A single leucine, set on a strand of a DUF5063 domain-containing protein from Sphingomonadales, is the meeting point for the N-terminal loop and the first and third helices of a 64-residue minibinder.

The target has the sequence: MNKWLLPGDKAWWRNGLNWVDSRHCANRNDARNLPMAHPTTASMVSAINAYLAFLKEEPESEIQRLANLCEALDCLVVEYHPVPDIEPDTVVASPSVPYEPLAARASASFPELGLYAVVDPIQGMDQEVMLGDAIDDLADIALDLSSVLLLVENGAVNGAMWEFRFGYQTHWGAHLHQLRGYLHSVMY

The starting binder is: MILNKEQMRLLARIVEEADETGGEPTFRSDDGRYAYAVLNLARRVRTDPRMREQFYEQLRLAER

Predicted starting complex, target first:
Amino acid sequence: MNKWLLPGDKAWWRNGLNWVDSRHCANRNDARNLPMAHPTTASMVSAINAYLAFLKEEPESEIQRLANLCEALDCLVVEYHPVPDIEPDTVVASPSVPYEPLAARASASFPELGLYAVVDPIQGMDQEVMLGDAIDDLADIALDLSSVLLLVENGAVNGAMWEFRFGYQTHWGAHLHQLRGYLHSVMY
Amino acid sequence: MILNKEQMRLLARIVEEADETGGEPTFRSDDGRYAYAVLNLARRVRTDPRMREQFYEQLRLAER
């Protein structure tokens, strides 16, 4: 028996991707035609893929690359809000994604990014200043989002949405907002 | 990850021990993601003079 059982087909779609029986990423321009496609899931996957592309593709120019990175980070935040707060119904543990290759790709893609000062905006002026690392931010965001994408690809869509929300609140979102502030300071 | 002053001191020790032995930085933690991130930064501090300068300047300022 195929664990991908859905009405009519186990292969949750055809779109050049291998998961034809579930919700689809934005690279499938007809996500609205999929019976299991939730609009926020498609938008979430699209934003994730747009961000991960910076760790896979050669950029056009350095300045345009940073501007496009900022836009991709902003899209992740925008797409967080409509993702519903749904309990995961999968029994499969979140996939493990290795950190080191992502950090290596981040360094190769953005060698100009460095270390920066971090403060907690809620603490007072006497707080200890801490050290942030833009390459680590890129890798940590990519690691969490790759795990989300793997859950979608395996048909665990509710789990993916839950992980996306939880990670924004507790993990990759913090990295994103620190990194985004640093990028603004670098660019302007 | 974000490093406080104590964690910056730890990173400096990791870097200096690797420099003395000529080997790879070593570090263990119950938090595997944290351990990998620390080791990645330690390697970059060892191999990139710009990153090394930034790190030790920030540590010096934190020690004040």
């Amino acid at each position: 028996m195929n664990k991908w059982l859905l009405p009519g087909d186990k292969a949750w779609w055809r779109n050049g991707l291998n998961w034809v029986d579930s919700r689809h990423c934005a690279n499938r321009n007809d996500a609205r035609n999929l019976p299991m496609a939730h609009p926020t899931t498609a938008s979430m996957v699209s934003a994730i893929n747009a961000y991960l592309a910076f760790l896979k593709e050669e950029p056009e120019s350095e300045i345009q690359r940073l501007a496009n990175l900022c836009e991709a980070l902003d899209c992740l935040v925008v797409e967080y809000h409509p993702v519903p707060d749904i309990e995961p119904d999968t029994v499969v543990a979140s996939p493990s994604v290795p950190y080191e290759p992502l950090a290596a790709r981040a360094s190769a893609s953005f060698p100009e990014l460095g270390l920066y000062a971090v403060v907690d905006p809620i603490q007072g002026m006497d707080q200890e200043v801490m050290l942030g690392d833009a390459i680590d931010d890129l890798a940590d965001i990519a690691l969490d989002l790759s795990s989300v994408l793997l859950l979608v690809e395996n048909g665990a869509v509710n789990g993916a949405m839950w992980e996306f929300r939880f990670g924004y609140q507790t993990h990759w979102g913090a990295h994103l907002h620190q990194l985004r502030g640093y990028l603004h300071s670098v660019m302007y | 990850m974000i490093l406080n002053k104590e964690q910056m001191r730890l990173l400096a020790r990791i870097v200096e021990e690797a420099d003395e032995t000529g080997g790879e930085p070593t570090f263990r933690s119950d938090d595997g993601r944290y351990a990998y991130a620390v080791l990645n930064l330690a390697r970059r501090v060892r191999t990139d003079p710009r990153m090394r300068e930034q790190f030790y300047e920030q540590l010096r300022l934190a020690e004040r």

That leucine is L131, and its backbone pairs with that of binder L3. Helix 3 of the binder also covers target L115, while helix 2 meets target Y99 and the acidic E100, D133 and D144. All structures here are computed, and every effect on binding is estimated from them rather than measured. Each design makes one substitution in the incumbent, the best binder so far, and is compared with it.

The substitution R50->K, in helix 3, leaves predicted binding unchanged. Arginine rests against target E112 and hydrogen-bonds to the backbone of P111, E112 and L113, whereas lysine finds no lasting partner. These bonds to a target loop apparently add little, and the starting binder remains the incumbent.

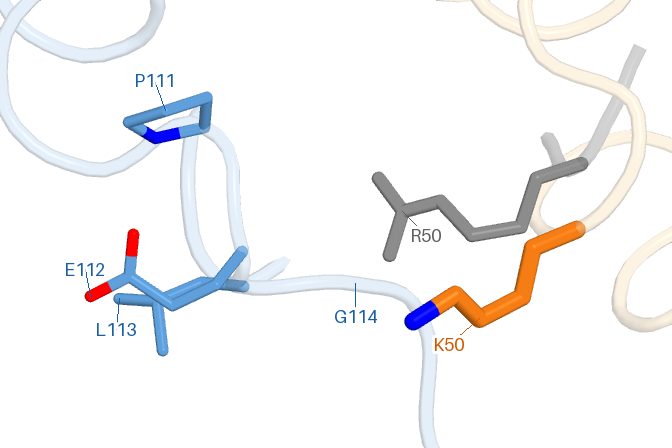
Binder R50->K beside target P111, E112, L113 and G114, with the old side chain gray, the new one orange and target residues blue. Throughout, dashed lines are the polar contacts of just the one model drawn; the discussion ignores those that don't recur across predictions.

With Q58->L, further along helix 3, the design is expected to be a far stronger binder. Glutamine touches only target L131, while leucine also reaches L115, Y116 and A117. A nonpolar side chain probably suits these largely hydrophobic strands better than an amide, which is costly to remove from water. Elsewhere, binder M8 gains contact with target M130, and binder K5 exchanges a backbone hydrogen bond to target E128 for packing and a salt bridge. L58 is carried forward.

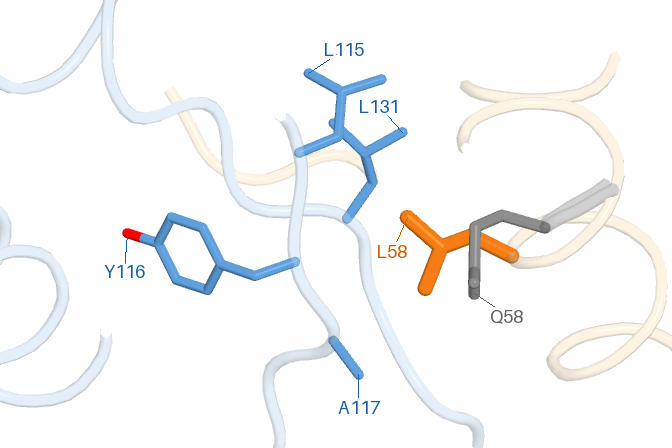
Binder Q58->L with target L115, Y116, A117 and L131.

Predicted binding is improved by M51->I, also in helix 3. Both residues lie against target L115, and binder R50 loses its hydrogen bond to target L113, so the contacts do not explain the gain. The less flexible isoleucine may give up less freedom on binding. This design becomes the incumbent.

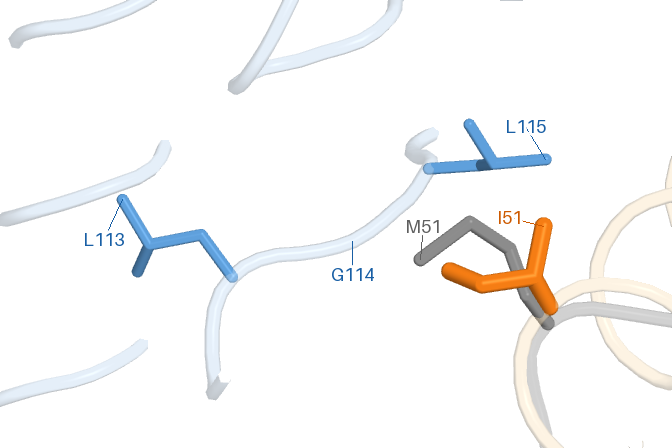
Binder M51->I near target L113, G114 and L115.

In helix 2, N40->S is predicted to be tolerated, without benefit. Asparagine and serine alike only graze target Y99 and A103, so there seems to be little to gain or lose in the exchange. N40 stays.

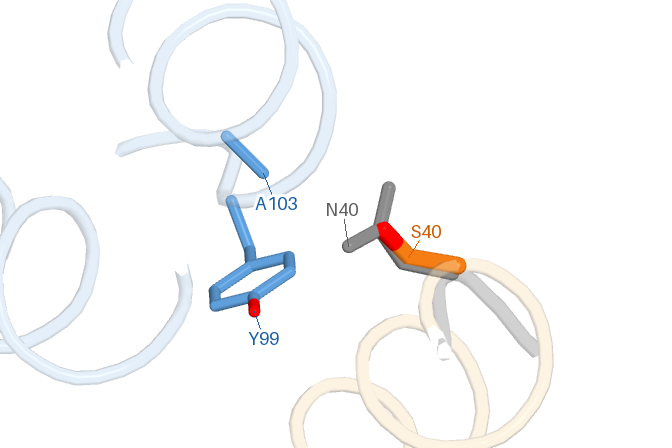
Binder N40->S opposite target Y99 and A103.

A design carrying Y36->A, a turn earlier in that helix, outperforms the incumbent in silico. Alanine keeps the tyrosine's contacts with target Y99 and E100, and binder K5 recovers its backbone hydrogen bond to target E128. The ring thus appears dispensable, and a methyl group may let the helix settle more comfortably. A36 joins I51 and L58 in the incumbent.

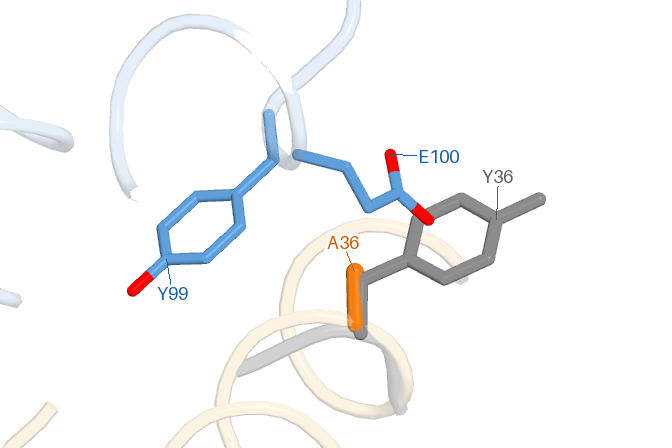
Binder Y36->A against target Y99 and E100.

In the N-terminal loop, I2->M makes no appreciable difference to predicted binding. Methionine occupies the same site as isoleucine, on target V118, M130 and Q178, suggesting that either hydrophobic shape serves. Binder M1 gains packing on target D136 but loses its bond to D140, while binder K5 loses its backbone bond and M8 its contact with target M130. The substitution is not kept.

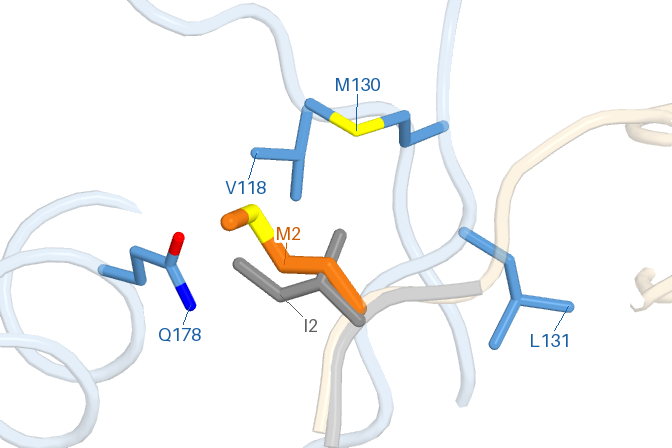
Binder I2->M among target V118, M130, L131 and Q178.

The aromatic substitution I2->Y is likewise predicted to be neutral. Tyrosine retains the isoleucine's partners, extends to target G132 and H175, and hydrogen-bonds to H175 and the A174 backbone, although binder M8 again parts from target M130. The new bonds may merely repay the cost of desolvating the hydroxyl. I2 is retained.

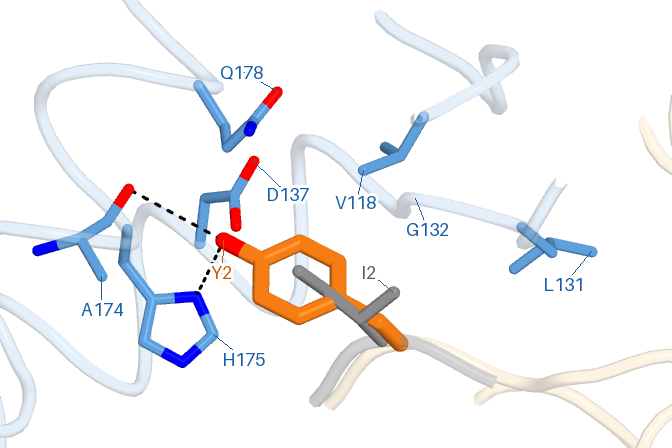
Binder I2->Y with target residues including V118, G132, A174, H175 and Q178.

Q54->T, in helix 3, gives a poorer predicted binder and is set aside. Glutamine both touches target L115 and hydrogen-bonds to its backbone. Threonine preserves only the packing, probably because it is too short to reach the main chain. Binder R50 gains contact with target E112, and the backbone bond from binder K5 is lost.

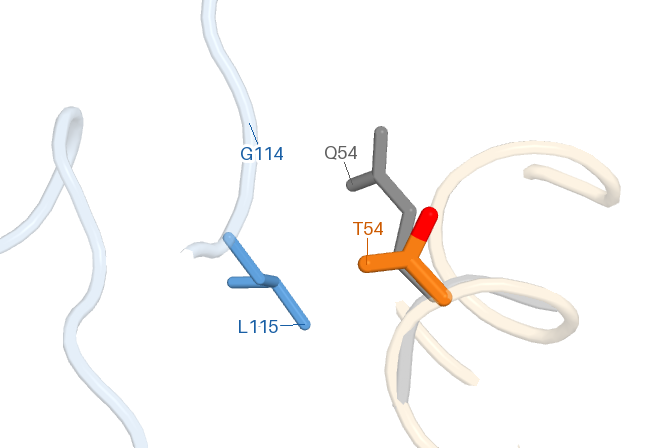
Binder Q54->T beside target G114 and L115.

Predicted binding is reduced by R44->K in helix 2. Arginine forms a salt bridge with target D133 and leans on I135, while lysine keeps the bridge alone. Positive charge therefore seems insufficient, and the reach and flat face of the guanidinium group may matter as well. The incumbent keeps R44.

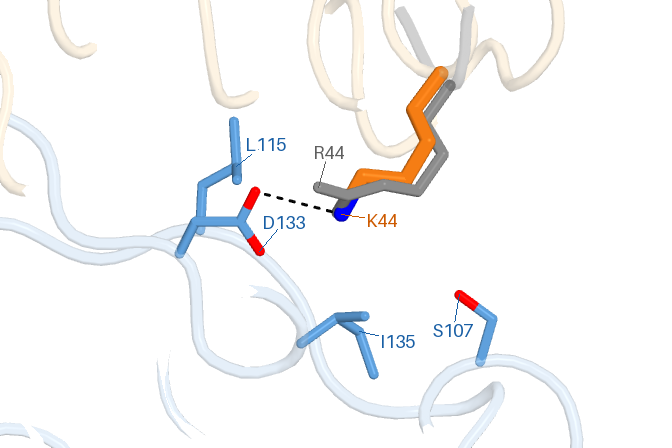
Binder R44->K with target S107, L115, D133 and I135.

The design with R33->V, earlier in helix 2, performs on a par with the incumbent in silico and is not adopted. Valine gives up the salt bridge to target D144 and the hydrogen bond to H171, stays on L143 and adds Y99. Either the new packing compensates, or those polar contacts are worth little in competition with water.

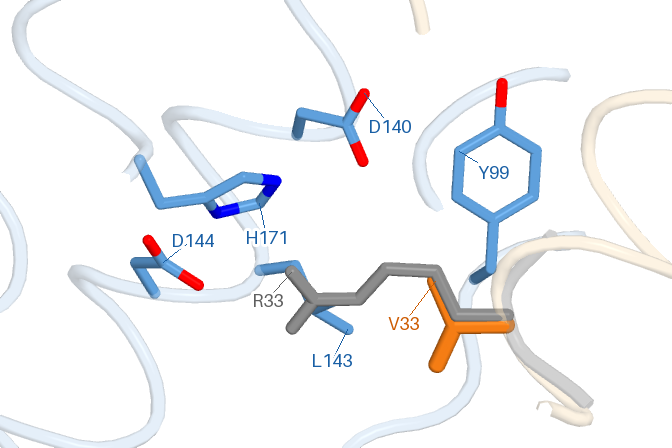
Binder R33->V near target Y99, D140, L143, D144 and H171.

F55->I, in helix 3, is predicted to be damaging. Phenylalanine lies on target L131, but isoleucine meets L115 instead. Binder L58 loses its own contact with that leucine, and binder K5 loses its backbone bond. The ring plausibly reaches L131 in a way that lets its neighbours fit, which hydrophobicity alone does not ensure. F55 remains.

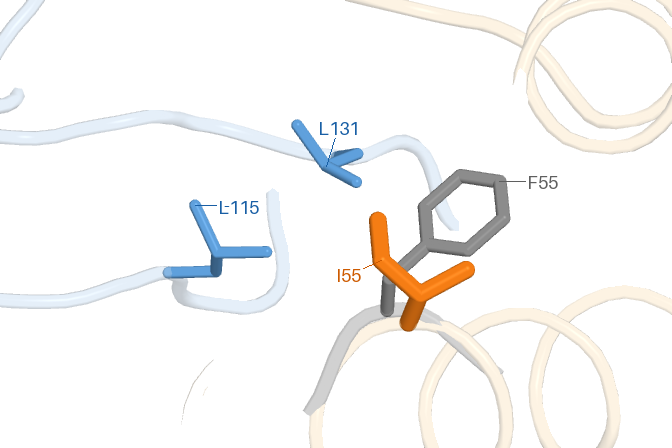
Binder F55->I with target L115 and L131.

A turn further on, L58->K yields what is expected to be a weaker binder. Lysine still touches target Y116 and L131 but leaves L115 and A117, and binder M8 separates from target M130. Like the original glutamine, it has a polar tip and covers less of the patch, supporting the inference that this site prefers nonpolar bulk. L58 is kept.

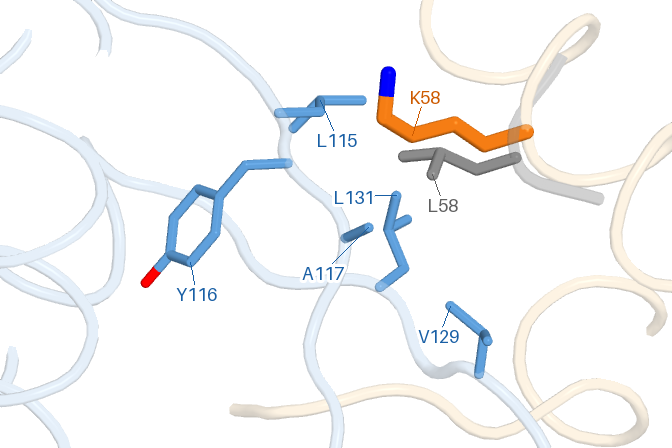
Binder L58->K over target L115, Y116, A117, V129 and L131.

With A37->L in helix 2, the design underperforms in silico. Leucine maintains the alanine's contact with target Y99 and extends to D136, while the backbone bond of binder K5 disappears. A large nonpolar group beside a carboxylate may crowd it or hinder its hydration, so added contact need not be favorable. A37 stays.

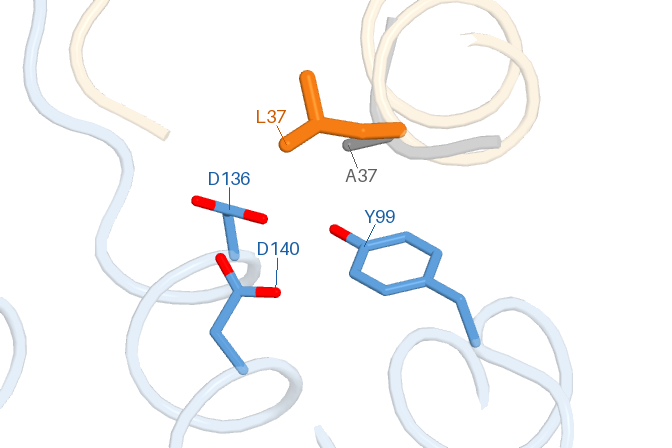
Binder A37->L facing target Y99, D136 and D140.

R44->W, in helix 2, produces a far poorer predicted binder and is rejected. Arginine's contacts with target D133 and I135 have no counterpart to inspect, because the variant cannot be placed reliably on the target. Tryptophan cannot form the salt bridge and may be too bulky, but any clash is conjecture.

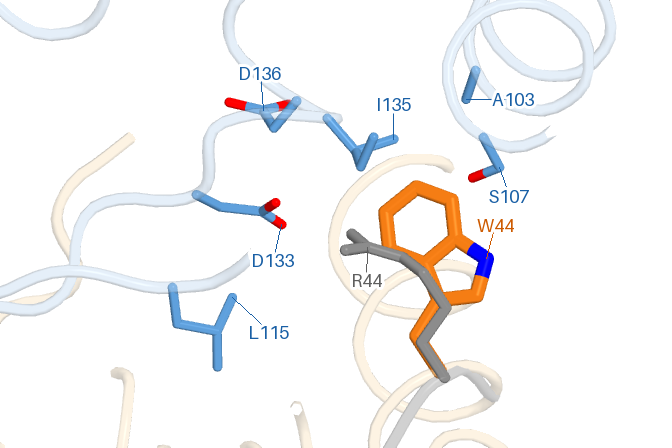
Binder R44->W, superimposed on the incumbent's pose, with target A103, S107, L115, D133, I135 and D136.

At the same position, R44->N reduces predicted binding. The short, neutral asparagine loses target D133 and I135 and merely brushes S107, and binder K5 again lacks its backbone bond. Taken with lysine and tryptophan, this suggests that the site rewards arginine's charge and shape together. The incumbent stands.

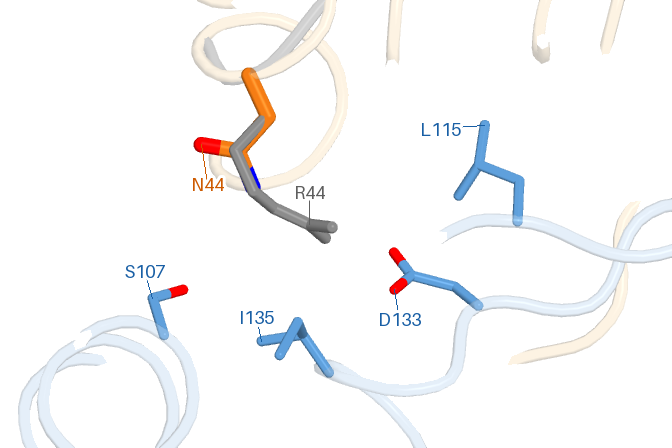
Binder R44->N near target S107, L115, D133 and I135.

The best design overall carries Y36->A/M51->I/Q58->L. Its interface is modelled with confidence, and it is expected to be a far stronger binder than the starting sequence.

Its sequence is: MILNKEQMRLLARIVEEADETGGEPTFRSDDGRYAAAVLNLARRVRTDPRIREQFYELLRLAER

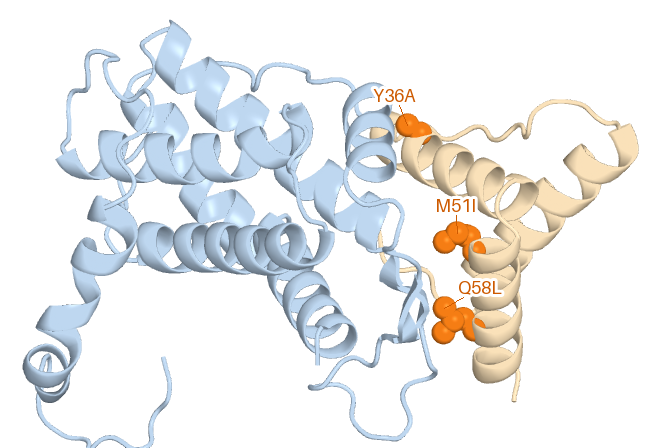
The whole final complex, with the target pale blue, the binder pale orange and the side chains from Y36->A/M51->I/Q58->L as orange spheres.

The predictions favor, above all, a binder that covers the target's strand residues L115, Y116, A117 and L131 with well-fitted nonpolar side chains. On helix 3 this means leucine at 58, isoleucine at 51 and phenylalanine at 55, with glutamine at 54 to reach the backbone of target L115. On helix 2 they favor arginine at 44, engaging both D133 and I135 of the target, and alanines at 36 and 37 against target Y99. The backbone pairing of binder L3 with target L131 persists, although no design probes its contribution.

Binder positions 2, 33, 40 and 50 accept the alternatives tried, even where hydrogen bonds or a salt bridge come and go. The changes to avoid, by the same predictions, are a polar or charged residue at 58, shorter branched residues at 54 and 55, bulk at 36 or 37, and replacement of R44, even by a residue of the same charge.